The target is a dehydratase from Chloroflexota, and its partner is a 72-residue minibinder.

Target sequence: MSILSAAIGEELSPLVKPPVTGEQLQRYANASGDHNPIHLDEEAAHRVGLDSVIAHGMLSMAFLGQFVTQHISDNPEAYLAHLRVRFMNMVRLGDTLTCHGLVKARTTDNNGDISVVIECWAQNQKGEKVTAGEAIISVPLDNKEEVNI

Starting binder sequence: QLSDAEASLIKNFPNANPSERVKAILAAAGIPIEVEFEVDEKGKDVKGATITLEIPFKAAQEALDELFAKLQ

Predicted complex (target, then binder):
Amino acid sequence: MSILSAAIGEELSPLVKPPVTGEQLQRYANASGDHNPIHLDEEAAHRVGLDSVIAHGMLSMAFLGQFVTQHISDNPEAYLAHLRVRFMNMVRLGDTLTCHGLVKARTTDNNGDISVVIECWAQNQKGEKVTAGEAIISVPLDNKEEVNI
Amino acid sequence: QLSDAEASLIKNFPNANPSERVKAILAAAGIPIEVEFEVDEKGKDVKGATITLEIPFKAAQEALDELFAKLQ
């Protein structure tokens, strides 16, 4: 379903992610420099009162980014201009997240450039929201000569 | 030495604070990252954490995509 033609309020096709792994978290720790042991070391997580290691918050944010970007993959000029997320619950090793979303608003300016506001969220396997988000897709139209003069 | 709000952030939202390297990567691509924490009226408990990314143009998104790919 194209984000440009989807009905306001109808859900876009969801993104189901595989279970979160320690290898995934280590890869991100290496890339980001965020080696906080609560993401990598079970004993460290237990010392701060967690039942297990937890993912970096960027994990569910990245999943929401992927979800939104998949819905614009057929439009080479479209891009994610804004992503705002609120963290609601922790993500643990083995959690299976599903990203959901819908088009909240769509506007077209005088030049034909389109702005699409997407409400999105990630839920775990228990049905709990872990992250809620709002994305804005910008679709700048480069060729305006097709508009009747 | 942590302020009360910093201690509450680590306890209640340990996953919400992007690293300095991530901030630097995004800043180099022209992507400001804003982190907002809602604190209680005493300024001691963090009640919520929000991250906002502003991507100024399509080419800047490439840096974000590369970073996010590490998590996917």

The site combines a target strand, Y79 to F87, with neighbouring loops and helices that present Y28, S32, M58 and M61. The binder pairs its second strand with that strand and rests its second and third helices against the helical surface. All structures and changes in binding described here come from computational prediction, with no laboratory measurement. Substitutions are always in the binder, and each variant is built from and compared with the incumbent, the best design so far.

## Variant 1: E36W, F57W

With E36W and F57W, the design ranks far worse than the start. E36, on the first strand, forms a salt bridge with target R84, while loop residue F57 only grazes target Y79. Tryptophan cannot replace the charge pairing, a plausible cost, but the variant has no reliable bound model and the two effects cannot be separated.

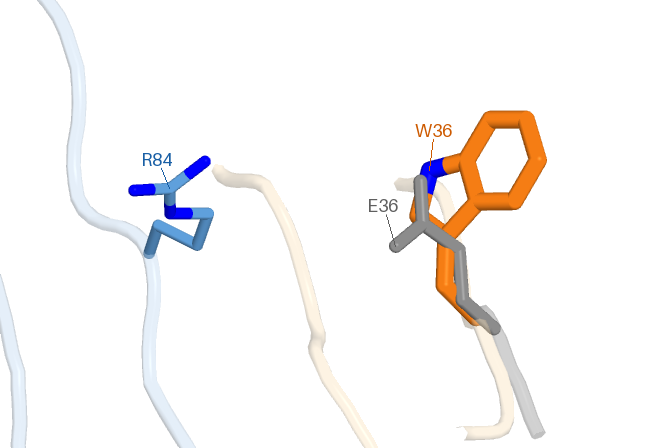
E36W is shown beside target R84, with the old side chain gray, the new one orange and the target residue blue. Here and below, any dashes link polar atoms that lie close in one sampled model; a bond that most other predictions lack is treated as absent in the text.

## Variant 2: A49V, E54D

The pair A49V and E54D is expected to enhance affinity. Both lie on the second strand. V49 keeps the backbone hydrogen bond to target F87 and adds packing against it, while the shorter D54 keeps a hydrogen bond to target H82 but no longer packs there. Binder N15 also loses contact with target G57. Valine generally suits strands, although neither substitution can be credited alone. This variant becomes the incumbent.

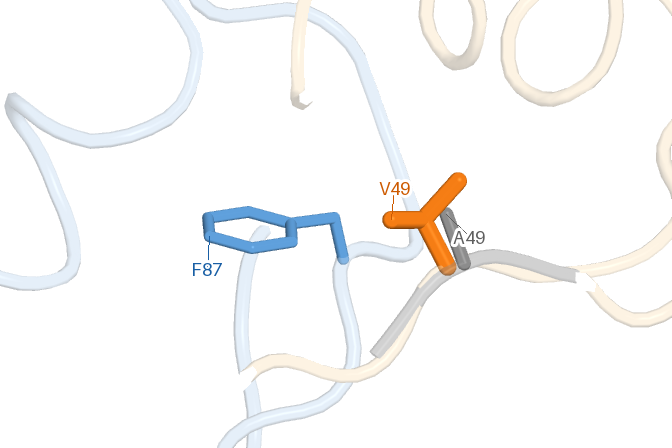
A49V is shown with target F87.

## Variant 3: F13D

F13D makes predicted binding much weaker. F13, in the first helix, lies against target F87, and with aspartate there the binder cannot be placed with confidence. The likely reason is that a small, charged group replaces an aromatic ring in a nonpolar contact, where it would be poorly solvated.

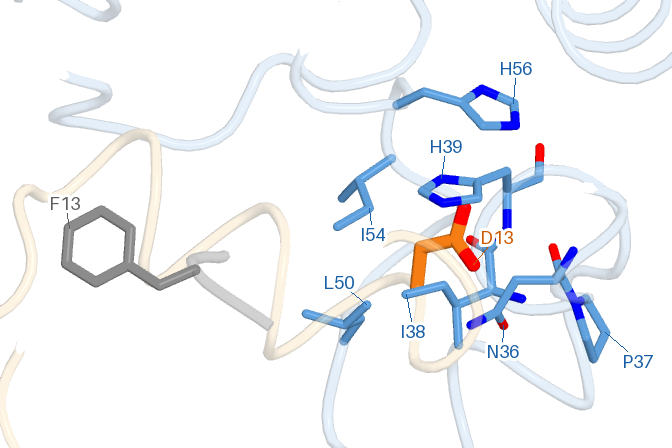
F13D, laid onto the incumbent's pose, appears near target I38, H39, I54 and H56.

## Variant 4: L71P

The modelled interaction gets far weaker with L71P. L71, near the end of the third helix, packs against target Y28 and S32, and the proline variant yields no dependable complex. Proline lacks both leucine's reach and a backbone NH, so it probably sacrifices packing and may also distort the helix.

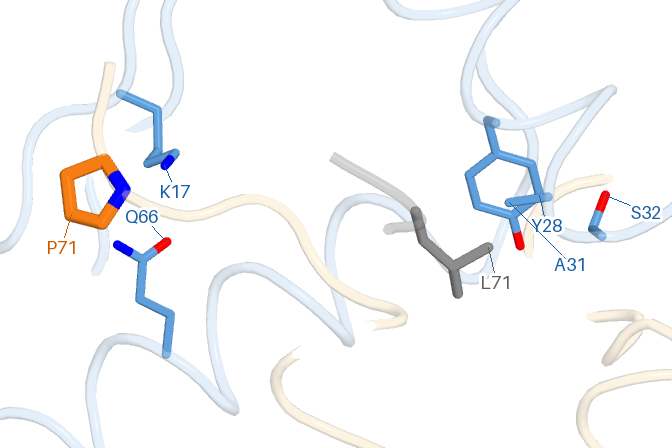
L71P is overlaid on the incumbent's pose beside target Y28, A31 and S32.

## Variant 5: S8H, K58V, Q61L

Together, S8H, K58V and Q61L rank much worse. S8, in the first helix, has no consistent target contact. In the third helix, K58 hydrogen-bonds to the backbone of target P76 and A78 and leans on target Y79, while Q61 rests against target Y79 and L80. Valine cannot supply lysine's hydrogen bonds, which may contribute, but the new binding arrangement is too uncertain to locate the cause.

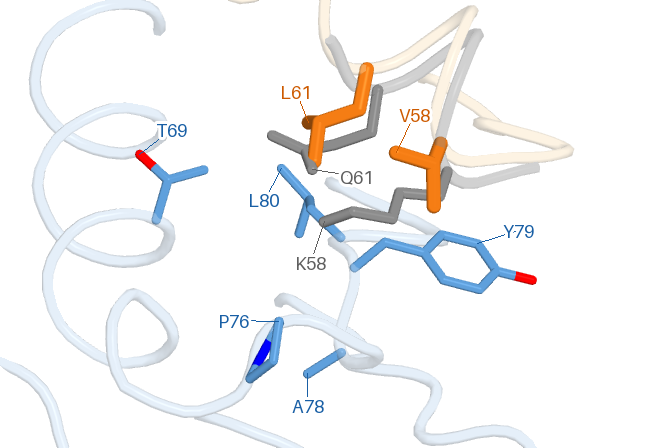
Q61L and K58V appear with target T69, P76, A78, Y79 and L80.

## Variant 6: L53I, K58R, F68Y

Combining L53I, K58R and F68Y is expected to reduce affinity sharply. In the incumbent, strand residue L53 touches target M61, and F68 in the third helix covers target M61, A62 and G65. No trustworthy pose emerges for the variant. Although each substitution is conservative, altered branching or an added hydroxyl may fit this nonpolar patch poorly, and arginine may not reproduce the hydrogen bonds of K58.

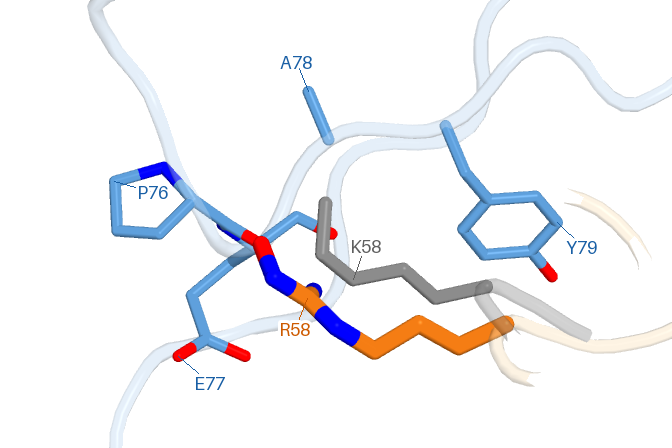
K58R is shown beside target P76, E77, A78 and Y79.

## Variant 7: S19A, Q72E

Predicted binding is far weaker with S19A and Q72E. Loop residue S19 hydrogen-bonds to the backbone of target S32, whereas alanine, lacking the hydroxyl, only packs against target D34. At the binder's C-terminus, E72 gains a salt bridge with target K17 but loses glutamine's hydrogen bonds to target R27 and A62 and its packing on target F63. The bond to the target A62 backbone probably needs a donor, which glutamate lacks. Either substitution could drive the decline.

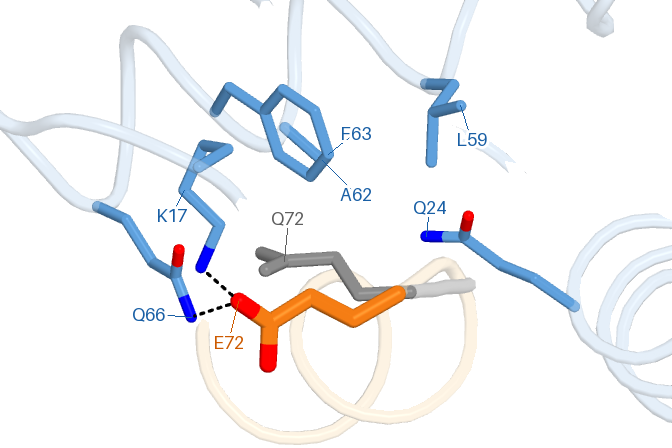
Q72E appears among target K17, Q24, A62, F63 and Q66.

## Variant 8: E38W, I55M, Q72F

The variant carrying E38W, I55M and Q72F ranks far worse. E38, on the first strand, forms a salt bridge with target R86, and I55, on the second, fits against target L80, A81 and H82. The substitutions remove that charge, a branched strand residue and the hydrogen-bonding amide of Q72. Any of these might matter, and the prediction settles on no clear complex.

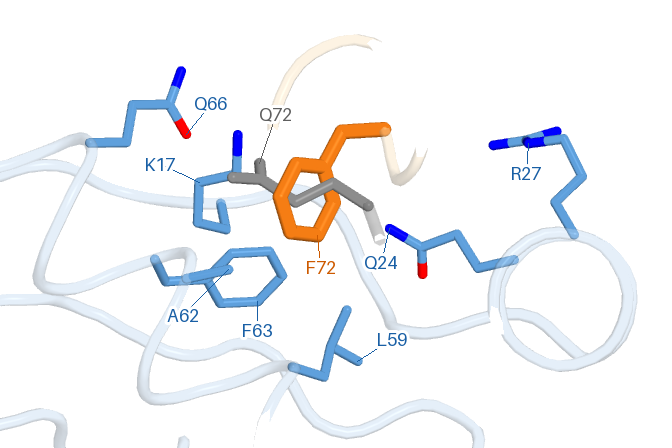
Q72F is shown with target K17, Q24, R27, A62, F63 and Q66.

## Variant 9: S8E, F68Y, Q72Y

With S8E, F68Y and Q72Y, the modelled interaction becomes much weaker. The new contacts cannot be read reliably. Since S8 has no steady partner on the target, suspicion falls on the hydroxyl added to the nonpolar contact at 68 and the bulky ring replacing the amide at 72. F68Y is shared with variant 6, but neither variant isolates it.

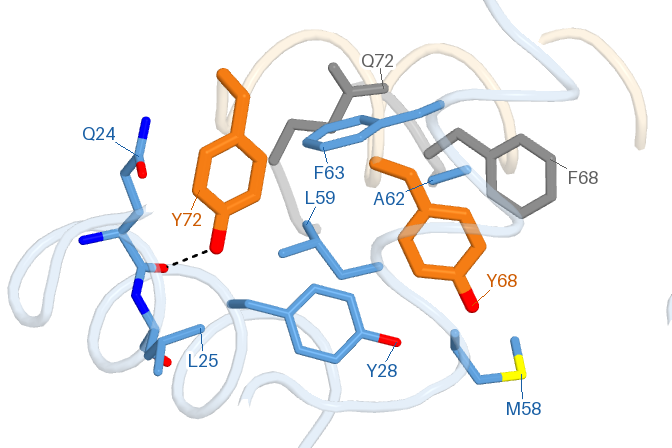
Q72Y and F68Y appear near target Q24, Y28, M58, A62 and F63.

## Variant 10: E38Y, L53W

E38Y with L53W is expected to reduce affinity greatly. Tyrosine cannot preserve the salt bridge to target R86. L53 packs against target M61 while its backbone pairs with target L83, so a tryptophan may crowd the joined strands. Both explanations are tentative, as the binder finds no well-defined position.

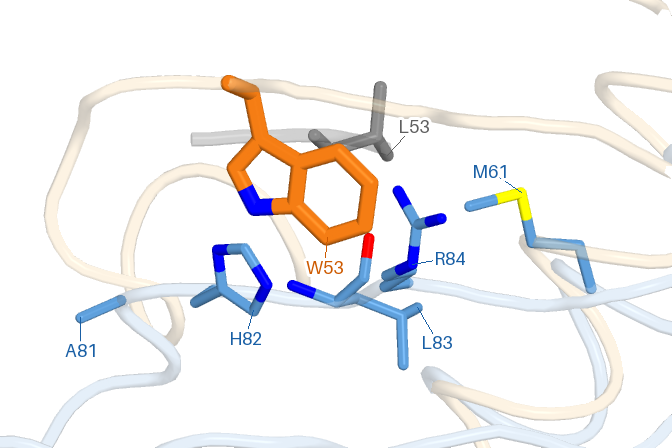
L53W, laid onto the incumbent's pose, is shown with target M61, H82 and L83.

## Variant 11: L71G

L71G ranks much worse than the incumbent. Leucine's packing against target Y28 and S32 gives way to faint contact with target Q24, Y28 and L59, and binder F13, K58 and Q72 also lose interactions. Glycine and proline both remove leucine's bulk and both disfavor helices, suggesting that this position needs a sizeable, helix-compatible side chain.

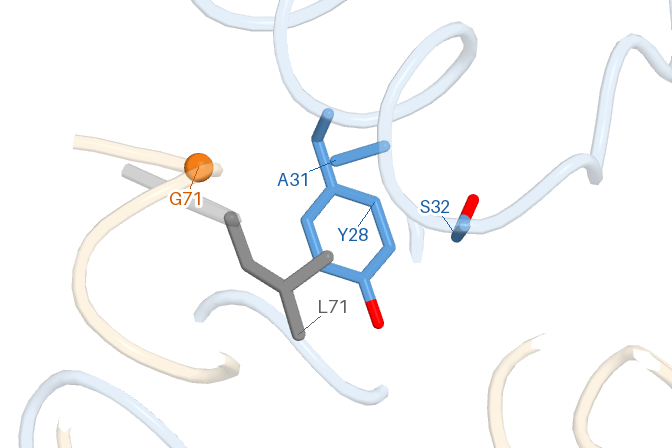
L71G is shown beside target Y28, A31 and S32.

## Variant 12: F57N

Predicted binding is stronger with F57N. Old and new side chains alike merely brush target Y79, although binder Q61 gains packing against target T69. The local contacts do not explain the gain; a small polar residue may simply suit this loop better than a little-used aromatic ring. F57N joins A49V and E54D in the incumbent.

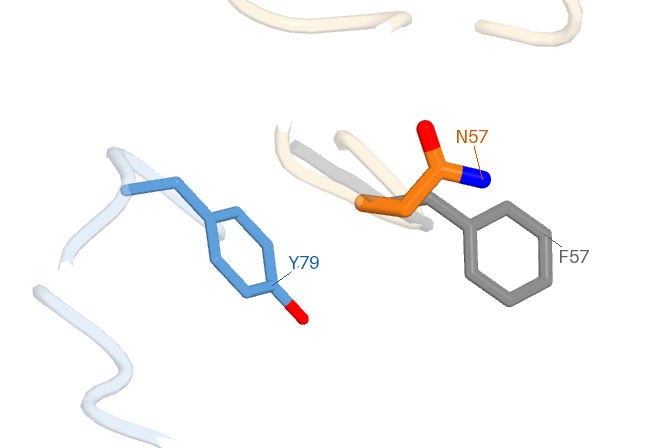
F57N appears next to target Y79.

## Variant 13: A24E, V49A

A24E and V49A leave the ranking about the same. Position 24, in the second helix, has no lasting target contact with either side chain. Alanine at 49 retains the backbone hydrogen bond to target F87, suggesting that strand pairing matters more here than valine's extra bulk. The incumbent stays.

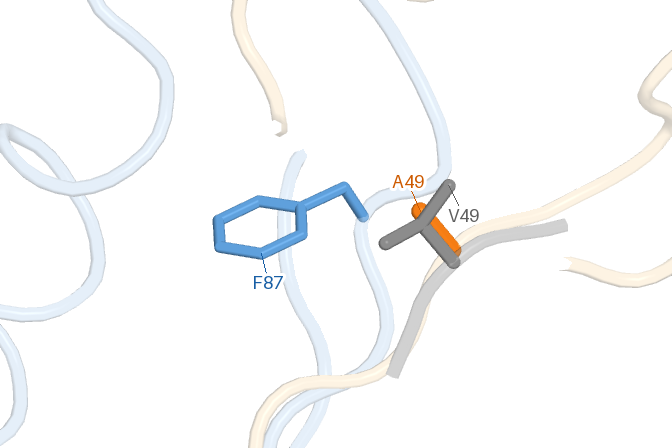
V49A is shown with target F87.

## Variant 14: R21K, N57D

The modelled interaction is essentially unchanged by R21K and N57D. In the second helix, R21 hydrogen-bonds to the backbone of target N30; lysine bonds to that of target A31 instead and still packs against target S32. Either long donor appears adequate. D57, like asparagine, only skims target Y79. Neither substitution is kept.

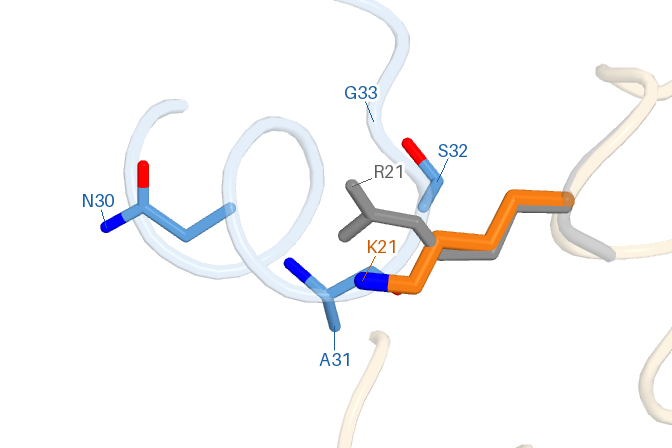
R21K appears beside target N30, A31, S32 and G33.

## Variant 15: R21K, V49A

Pairing R21K with V49A has little effect on expected affinity. Lysine again reaches the backbone of target A31, and A49 maintains the pairing with target F87. Both positions seem to tolerate these related side chains, and the incumbent is retained.

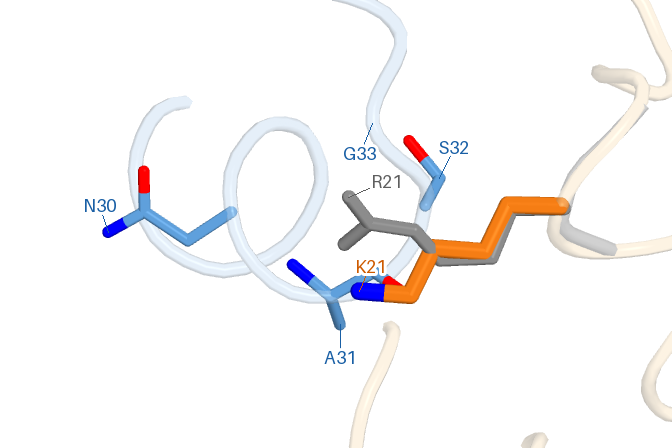
R21K is shown with target residues N30 through G33.

## Variant 16: P18Y, V22T, F68I

P18Y, V22T and F68I together weaken predicted binding. Loop residue P18 packs against target M58, which tyrosine hardly reaches. T22, in the second helix, gains hydrogen bonds to target S32 but gives up valine's packing on target S32 and M58. I68 still touches target A62 and G65 but loses target M61. Poorer coverage of the methionines plausibly outweighs the new polar contacts, even though binder I33 now meets target M58.

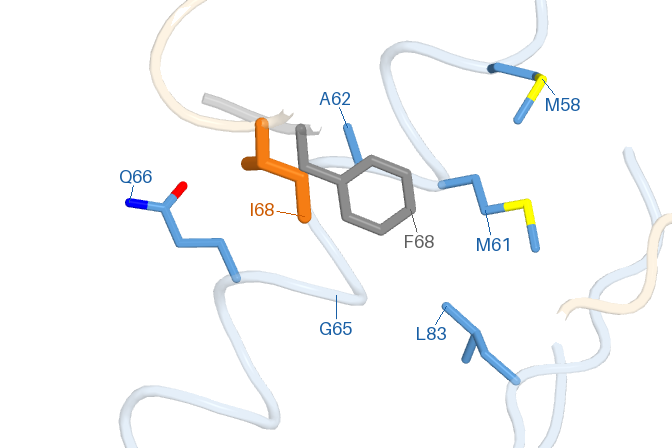
F68I appears among target M58, M61, A62 and G65.

## Variant 17: P14G, N17R, D54E

With P14G, N17R and D54E, the design ranks better. In the incumbent, loop residues P14 and N17 have no steady target contact. G14 forms a backbone hydrogen bond with target G57, perhaps because glycine offers the flexibility and NH that proline lacks. R17 only grazes target M58, while E54 restores packing against target H82. Binder K11 also gains a hydrogen bond to the backbone of target V48. The contributions are not separable, and all three substitutions are carried forward.

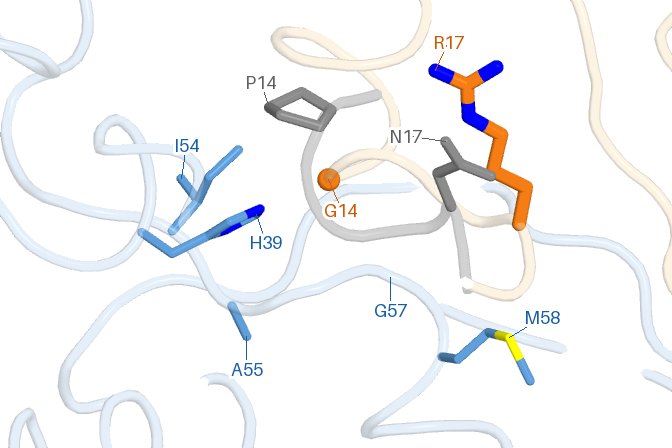
P14G and N17R are shown near target I54, G57 and M58, with the old binder laid onto the new pose.

## What the predictions favor

Variant 17 is the best design overall. It differs from the start by P14G, N17R, A49V and F57N, ranks far better, and has a confidently predicted interface.

Final binder sequence: QLSDAEASLIKNFGNARPSERVKAILAAAGIPIEVEFEVDEKGKDVKGVTITLEIPNKAAQEALDELFAKLQ

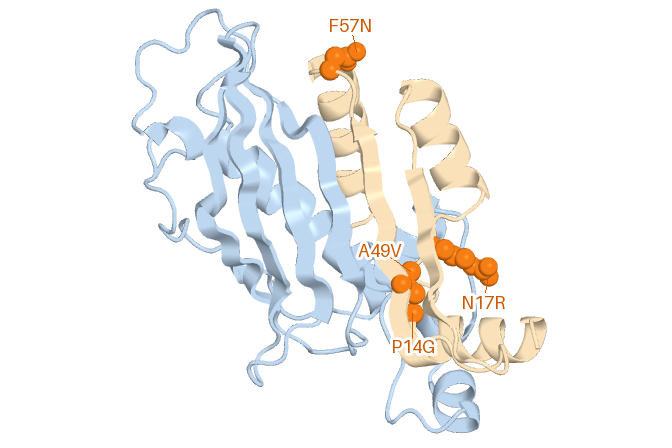
The final complex shows the target in pale blue, the binder in pale orange and the side chains that differ from the start as orange spheres.

The predictions favor a binder strand whose positions 49, 51, 53 and 55 pair with target F87, V85, L83 and A81, with acidic E36 and E38 facing target R84 and R86. Nonpolar side chains fill in alongside: F13 against target F87; I51, L53 and F68 around target M61; and L71 against target Y28. Single substitutions support F13 and L71 most directly. Polar S19, K58 and Q72 add hydrogen bonds, though their evidence comes from combined substitutions.

Asparagine is favored over phenylalanine at 57, and glycine at 14 belongs to a favorable combination. Position 21 appears to accept arginine or lysine, and 49 alanine or valine. The predictions argue against aspartate at 13 and proline or glycine at 71 and, less directly, against reshaping the nonpolar contacts or replacing the interface's charged and hydrogen-bonding residues with bulky aromatics.